A binder for this site on a bacterial endonuclease faces a mixed chemical problem. Greasy side chains from the target's strands and helices lie among lysines, glutamates and exposed backbone, so the binder must cover nonpolar surface without stranding polar groups away from water.

Target sequence: MYTVYIIQSEKNARYYIGYTHELENRLKYHNSGATRSTRPYRPWKIVYTEMFRTKKEAWLREHKIKSYKGGEAFKKLLLGGVA

Starting nanobody sequence: EVQLVESGGGLVQPGGSLRLSCAASGRTSSIRILAWYRQAPGKGRELVAGILINGDTYYADSVKGRFTISRDNAKNTLYLQMNSLRPEDTAVYYCAARVIRLDPSGRGQPFIKMYWGQGTLVTVSS

Backbone model:
């Protein structure tokens, strides 16, 4: 199982989108400062997750979400969730 | 478990104002998103406004400039201030919370759940 995740900085309005097969460990690494792109805006909390059976599905979904570029579709995704 | 209880609905004339409240109780520390939805007769439930844990907000185009979402973290209460009400705002309004928790005992799969209140009716009619 692969999880597409969105984390939000508690420090500012920034988001980070990724996927992983070990969500708890990945979040820990973001909050530890191990990831250069997320280090300055710690701490981070998960605000969205979506699970897939395959890495390819998760990769495709991650790229689709990134294509929203933080616009209306992105905010609707976060706030609407799956019905 | 999270429980949500709405209040503040009622009958109001066009142009009037109402303030909806939603009291959250239970395991509220895992809430990541709070939102107001509404459902008019014969229609689907639609997102009205939402607020994220960092205070970032979203409003549907139909309510921008008239409605304000806010929260009181000390009281675990979500608010919706509704001004300049129109007949098309008539609906049952629902408070919703998305909870996300990591599941360290499982296969790393998170617990995700949407909790809903019972709804409060808002009628805008002359």
């Amino acid at each position: 199982m692969y999880t597409v995740y969105i984390i939000q900085s508690e420090k500012n309005a920034r988001y980070y989108i990724g996927y992983t097969h070990e969500l708890e460990n990945r979040l820990k690494y973001h909050n530890s400062g191990a990831t250069r792109s997320t280090r300055p805006y710690r701490p981070w909390k998960i605000v969205y997750t979506e699970m897939f059976r395959t890495k390819k599905e998760a990769w495709l979904r991650e790229h689709k979400i990134k294509s929203y570029k933080g616009g209306e579709a992105f905010k609707k995704l976060l706030l609407g969730g799956v019905a | 478990e999270v429980q949500l209880v709405e209040s503040g609905g009622g009958l109001v004339q066009p142009g009037g104002s109402l303030r909806l409240s939603c009291a959250a109780s239970g395991r509220t520390s895992s809430i990541r998103i709070l939102a107001w939805y509404r459902q008019a007769p014969g229609k689907g439930r639609e997102l009205v406004a939402g607020i994220l844990i960092n205070g970032d907000t979203y409003y549907a185009d139909s309510v921008k400039g008239r409605f304000t979402i806010s929260r009181d973290n000390a009281k675990n209460t979500l608010y919706l201030q509704m001004n300049s009400l129109r007949p098309e705002d008539t609906a049952v309004y629902y408070c919703a919370a998305r909870v996300i928790r990591l599941d360290p005992s499982g296969r790393g799969q998170p617990f995700i759940k949407m909790y809903w209140g019972q709804g409060t009716l808002v009628t805008v009619s002359s």

The nanobody's three binding loops share the site. CDR1 meets the target's Lys45 to Val47, CDR2 and the nearby framework gather around its Leu79, and CDR3 reaches across to its Leu23 and Thr49. All structures and binding outcomes here are computed, not measured. Each variant is built on the current lead and compared with it, beginning with the starting design.

## Variant 1: positions 32 and 53

The binder is altered by Arg32→Glu + Ile53→Tyr, and its predicted grip on the target loosens. In the lead, Arg32 of CDR1 lies along the target's Lys45, Ile46 and Val47 and hydrogen-bonds to the Ile46 backbone, while Ile53 of CDR2 rests against that same lysine. Glutamate might seem a better neighbour for a lysine, but it cannot donate arginine's hydrogen bond. The variant cannot be placed reliably on the target, and neither swap can be blamed alone.

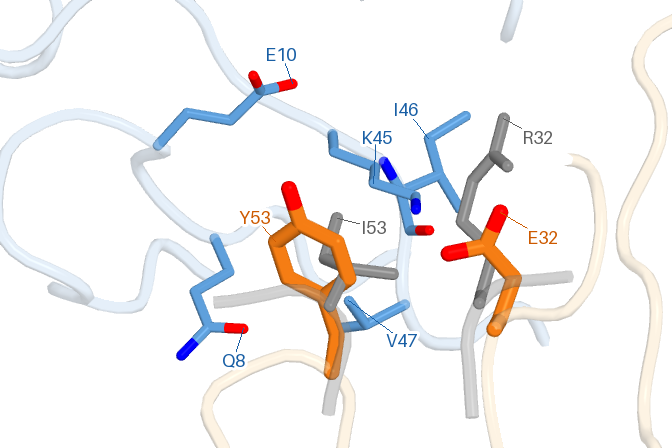
Arg32→Glu + Ile53→Tyr near the target's Lys45, Ile46 and Val47, with old side chains gray, new ones orange and target residues blue. Dashes in these pictures mark polar contacts in a single prediction; only those that persist from model to model count as bonds in the text.

## Variant 2: position 110

The modelled interaction of the Pro110→Asn variant loses strength against the current lead. Pro110 in CDR3 sits against the target's Leu23 and Thr49. Asparagine is more polar and more flexible, so it may sacrifice both packing and loop shape, though there is no dependable model of its contacts.

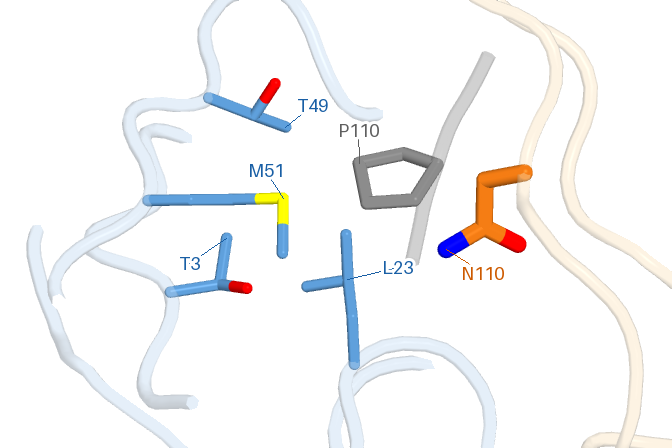
Pro110→Asn beside the target's Leu23, Thr49 and Met51.

## Variant 3: position 109

There is reason to expect that Gln109→Lys makes binding neither stronger nor weaker. Both side chains lean from CDR3 onto the target's Met51, which suggests that their carbon stems matter more than their tips. The lead keeps glutamine.

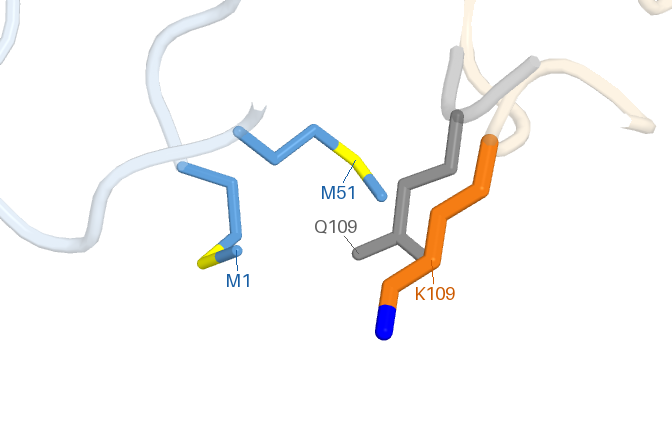
Gln109→Lys with the target's Met1 and Met51.

## Variant 4: positions 100 and 108

Under Ile100→Glu + Gly108→Asp, both in CDR3, the predicted affinity moves downward. The binder's Ile100 covers the target's Ile46 and Val47, whereas its Gly108 has no consistent partner. Putting a charge against two hydrophobic side chains is a likely cost, but the swaps come together and the variant's placement is uncertain.

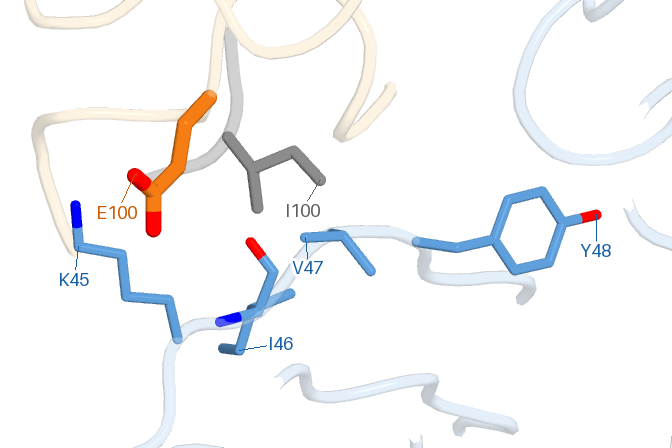
Ile100→Glu against the target strand from Lys45 to Tyr48.

## Variant 5: positions 52 and 54

Consider Leu52→Asp + Asn54→Pro, which is predicted to worsen binding greatly. In CDR2, Leu52 nestles against the target's Leu78 and Leu79, and Asn54 hydrogen-bonds to the target's Gln8 and the backbone of its Asn12. Aspartate is a poor match for leucines, while proline cannot make those bonds and may distort the loop. Either could contribute, and no trustworthy complex emerges to show how.

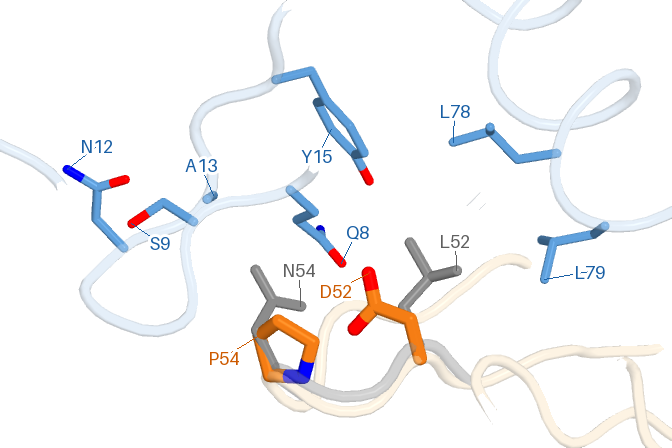
Leu52→Asp + Asn54→Pro laid onto the lead's pose, near the target's Gln8, Asn12, Leu78 and Leu79.

## Variant 6: position 54

In the Asn54→Tyr variant, predicted recognition of the target is far better. Asparagine's hydrogen bonds disappear, and the tyrosine instead spreads over the target's Gln8, Ser9, Glu10 and Lys45. Elsewhere, the binder's Leu52 reaches the target's Val47, and its Gly106 backbone bonds to the target's Glu24. Wider coverage by a longer side chain seems to outweigh the lost bonds, even on a polar patch. This variant becomes the current lead.

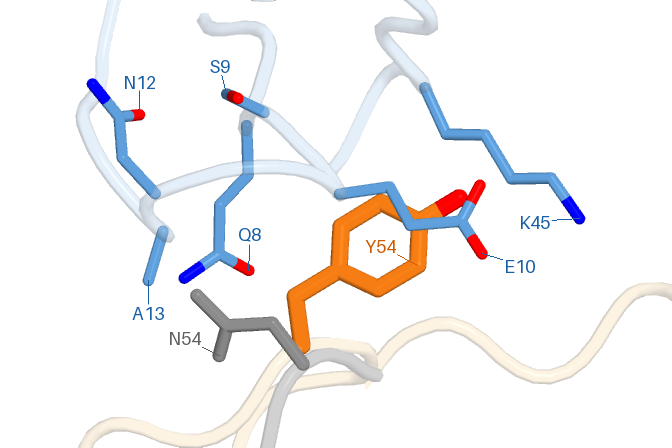
Asn54→Tyr among the target's Gln8, Ser9, Glu10 and Lys45.

## Variant 7: position 109

The binder is altered by Gln109→Phe, and its computed grip stays as it was. The ring lies on the target's Met51, as glutamine does, while the binder's Arg32 and Tyr54 lose packing against the target's Ile46 and Lys45, respectively. Neutral, charged and aromatic side chains have now all served about equally here, and the swap is not kept.

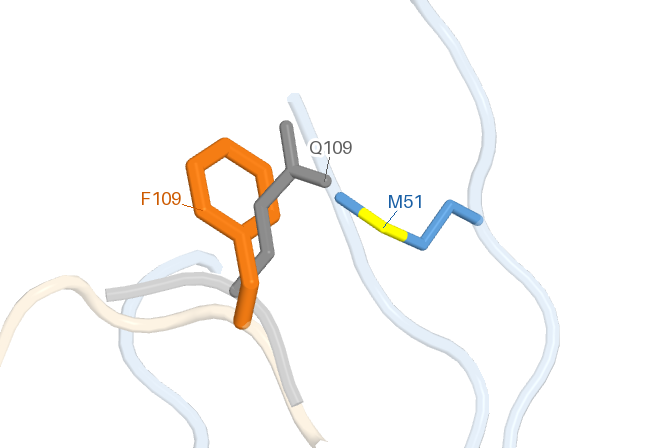
Gln109→Phe next to the target's Met51.

## Variant 8: positions 103 and 107

The Asp103→Tyr + Arg107→Lys variant keeps the predicted binding strength of the current lead. In CDR3, position 103 only grazes the target's Glu24 with either residue, and Lys107 brushes the target's Glu22 where arginine had no stable contact. The binder gains packing on the target's Val82 but loses the bond from its Tyr37 to the target's Leu79 backbone. Both positions appear peripheral, and the lead is unchanged.

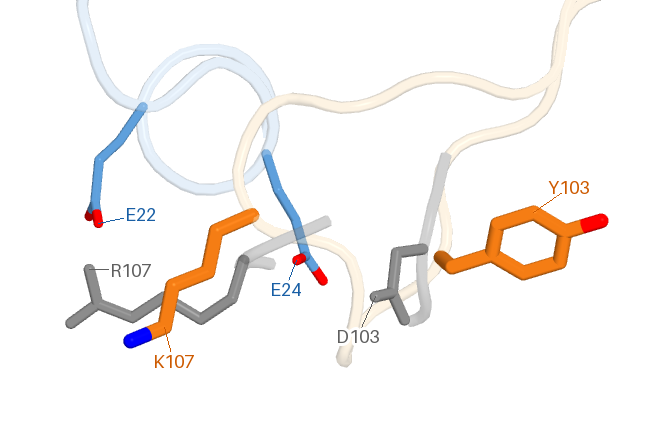
Asp103→Tyr + Arg107→Lys near the target's Glu22 and Glu24.

## Variant 9: position 53

There is reason to expect that Ile53→Thr makes binding much weaker. In the current lead, Ile53 only skims the target's Gln8, Lys45 and Val47, and threonine still skims Gln8 and Val47, so direct contacts hardly explain the drop. However, the binder's Arg32 and Leu52 lose their respective packing on the target's Ile46 and Val47. Isoleucine may therefore be holding its neighbours in place.

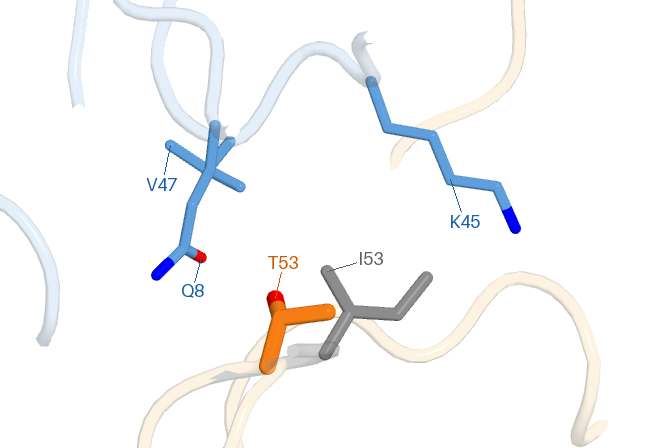
Ile53→Thr with the target's Gln8, Lys45 and Val47.

## Variant 10: position 112

Under Ile112→Asp, the computed affinity moves upward. Isoleucine at this CDR3 position makes only glancing contact with the target's Thr49, whereas aspartate hydrogen-bonds to both its side chain and its backbone. A carboxylate can accept bonds from a hydroxyl and an amide at once, which plausibly repays its removal from water. Among other shifts, the binder's Arg98 settles onto the target's Tyr48, and its Lys64 loses a salt bridge to the target's Glu72. Asp112 joins Tyr54 in the lead.

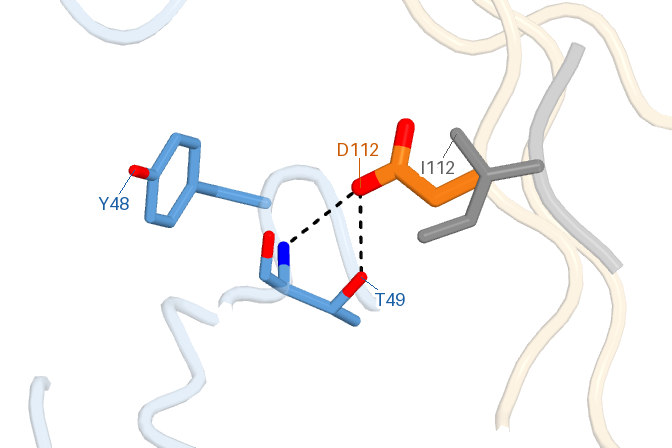
Ile112→Asp beside the target's Tyr48 and Thr49.

## Variant 11: positions 32 and 54

Consider Arg32→Ser + Tyr54→Trp, which is expected to worsen binding sharply. Serine scarcely reaches the target's Lys45 to Val47, giving up arginine's packing and its bond to the Ile46 backbone. Tryptophan bonds to the backbone of the target's Ser9 and Glu10 but no longer covers its Gln8 or Lys45. The new bonds apparently fail to offset the losses, though the share of each swap is unknown.

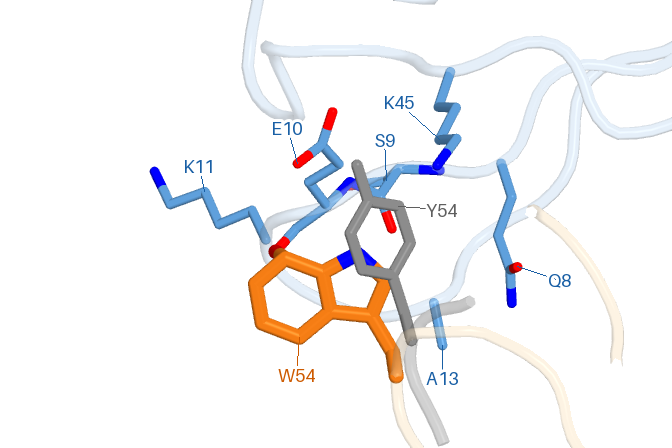
Tyr54→Trp among the target's Gln8, Ser9, Glu10 and Lys45.

## Variant 12: positions 33 and 34

In the Ile33→Ala + Leu34→Tyr variant, modelled recognition of the target is better. Local contacts do not explain why: alanine gives up most of isoleucine's packing on the target's Leu78 and Leu79, and position 34 is at the fringe of that Leu79 either way. Farther off, the binder's Thr57 backbone bonds to the target's Lys75 and its Lys64 regains the salt bridge to the target's Glu72, while some other contacts lapse. The binder may be settling differently. Both CDR1 swaps enter the lead, with neither credited alone.

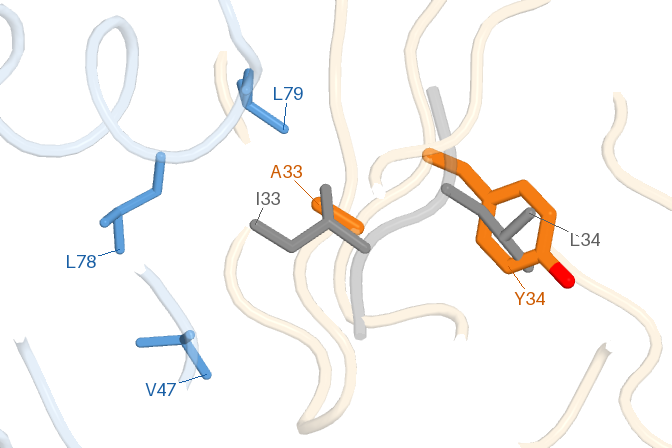
Ile33→Ala + Leu34→Tyr near the target's Val47, Leu78 and Leu79.

## Variant 13: positions 57 and 112

The binder is altered by Thr57→Val + Asp112→Thr, and its predicted grip loosens greatly. Position 57 in CDR2 bonds to the target's Lys75 through its backbone, so valine preserves that link. Threonine at 112 loses the hydrogen bonds to the target's Thr49. That loss is the likelier cause, in line with the earlier single swap at 112, although a cost from valine cannot be excluded.

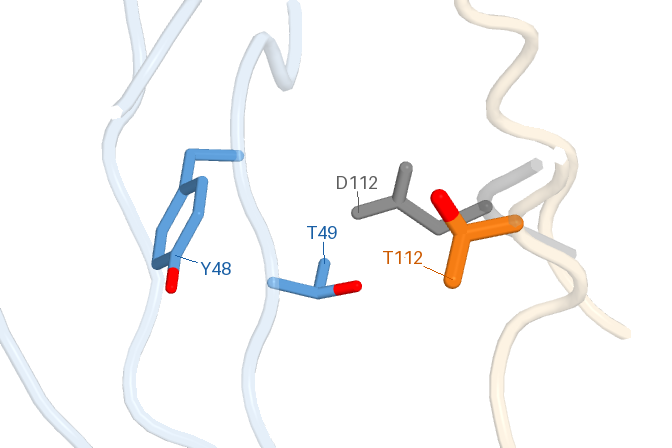
Asp112→Thr beside the target's Tyr48 and Thr49.

## Variant 14: positions 50 and 98

The computed interaction of the Gly50→Ile + Arg98→Tyr variant loses a great deal of strength against the current lead. Gly50 in CDR2 lies just within reach of the target's Leu79. Arg98 in CDR3 rests on the target's Tyr48 and bonds to the backbone of its Leu77 and Leu78. Isoleucine may crowd the interface, and tyrosine cannot match arginine's array of hydrogen-bond donors. Without a reliable structure of the variant, both remain inferences.

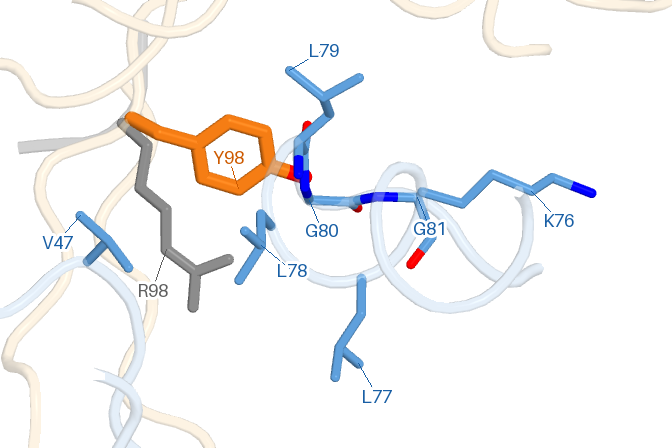
Arg98→Tyr laid onto the lead's pose, near the target's Leu77, Leu78 and Leu79.

## Variant 15: position 54

There is reason to expect that Tyr54→Glu leaves binding about the same. Glutamate still lies against the target's Gln8 and Glu10 and adds a salt bridge to its Lys45, but it loses packing on Ser9 and brings a negative charge close to Glu10. These effects may roughly cancel, so a ring does not seem essential here. The lead retains tyrosine.

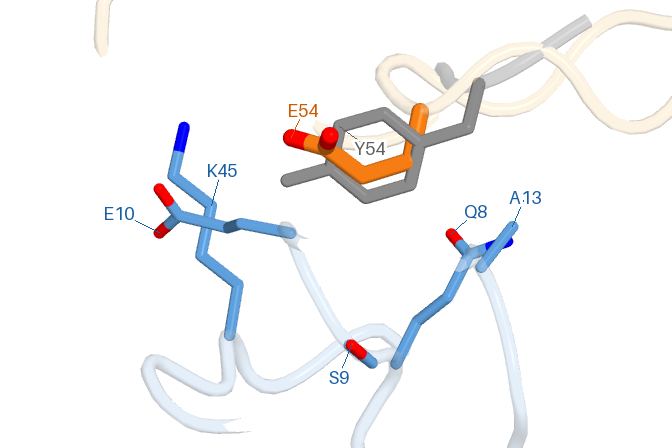
Tyr54→Glu among the target's Gln8, Glu10 and Lys45.

## Variant 16: position 35

Under Ala35→Arg, the predicted affinity falls steeply. Alanine in CDR1 hardly meets the target's Leu79, whereas arginine presses on both Leu79 and Gly80. Meanwhile the binder's framework gives way: Tyr37 loses its bond to the target's Leu79 backbone, and Leu47 comes off the target's Lys76 and Leu79. The bulky side chain probably makes its contacts by displacing more useful ones.

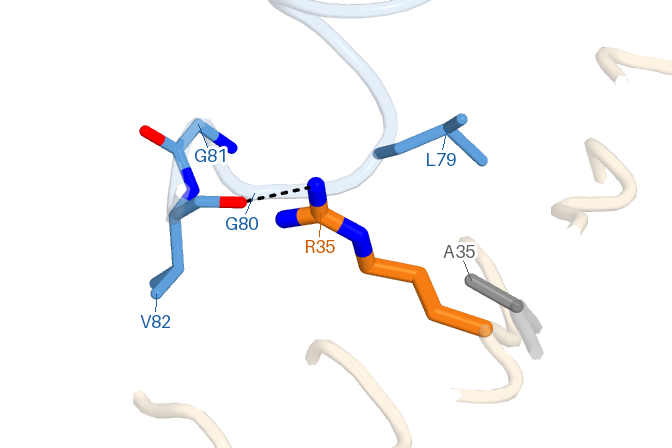
Ala35→Arg with the target's Leu79, Gly80, Gly81 and Val82.

## What this target wants

The best design carries Ile33→Ala + Leu34→Tyr + Asn54→Tyr + Ile112→Asp and is predicted to bind far better than the start.

Final sequence: EVQLVESGGGLVQPGGSLRLSCAASGRTSSIRAYAWYRQAPGKGRELVAGILIYGDTYYADSVKGRFTISRDNAKNTLYLQMNSLRPEDTAVYYCAARVIRLDPSGRGQPFDKMYWGQGTLVTVSS

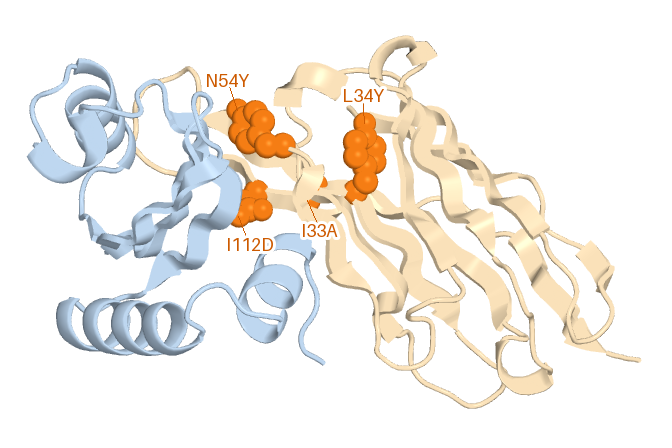
The final complex, with the target pale blue, the binder pale orange and side chains that differ from the start as orange spheres.

The predictions favor nonpolar cover for the target's hydrophobic patches. The binder's Leu47, Leu52 and Tyr58 surround the target's Leu79, its Ile100 lies along the target's Ile46 to Tyr48, and its Pro110 meets the target's Leu23. Isoleucine is much preferred to threonine at binder position 53, and Ala33 with Tyr34 is favored as a pair.

The models also favor polar groups that pair with the target's backbone. The clearest case is the binder's Asp112, which engages both the backbone and the hydroxyl of the target's Thr49. The binder's Arg32, Tyr37 and Arg98 bond to target backbone too, although the arginines are swapped only alongside other residues and Tyr37 is never varied. Binder position 54 does best with a side chain long enough to span the target's Gln8 and Glu10, either tyrosine or glutamate.

Binder positions 103, 107 and 109 accept the swaps tried with no predicted gain. The changes to avoid are bulk at position 35 and, on the less direct evidence of paired swaps, acids facing the hydrophobic patches or the removal of either backbone-binding arginine.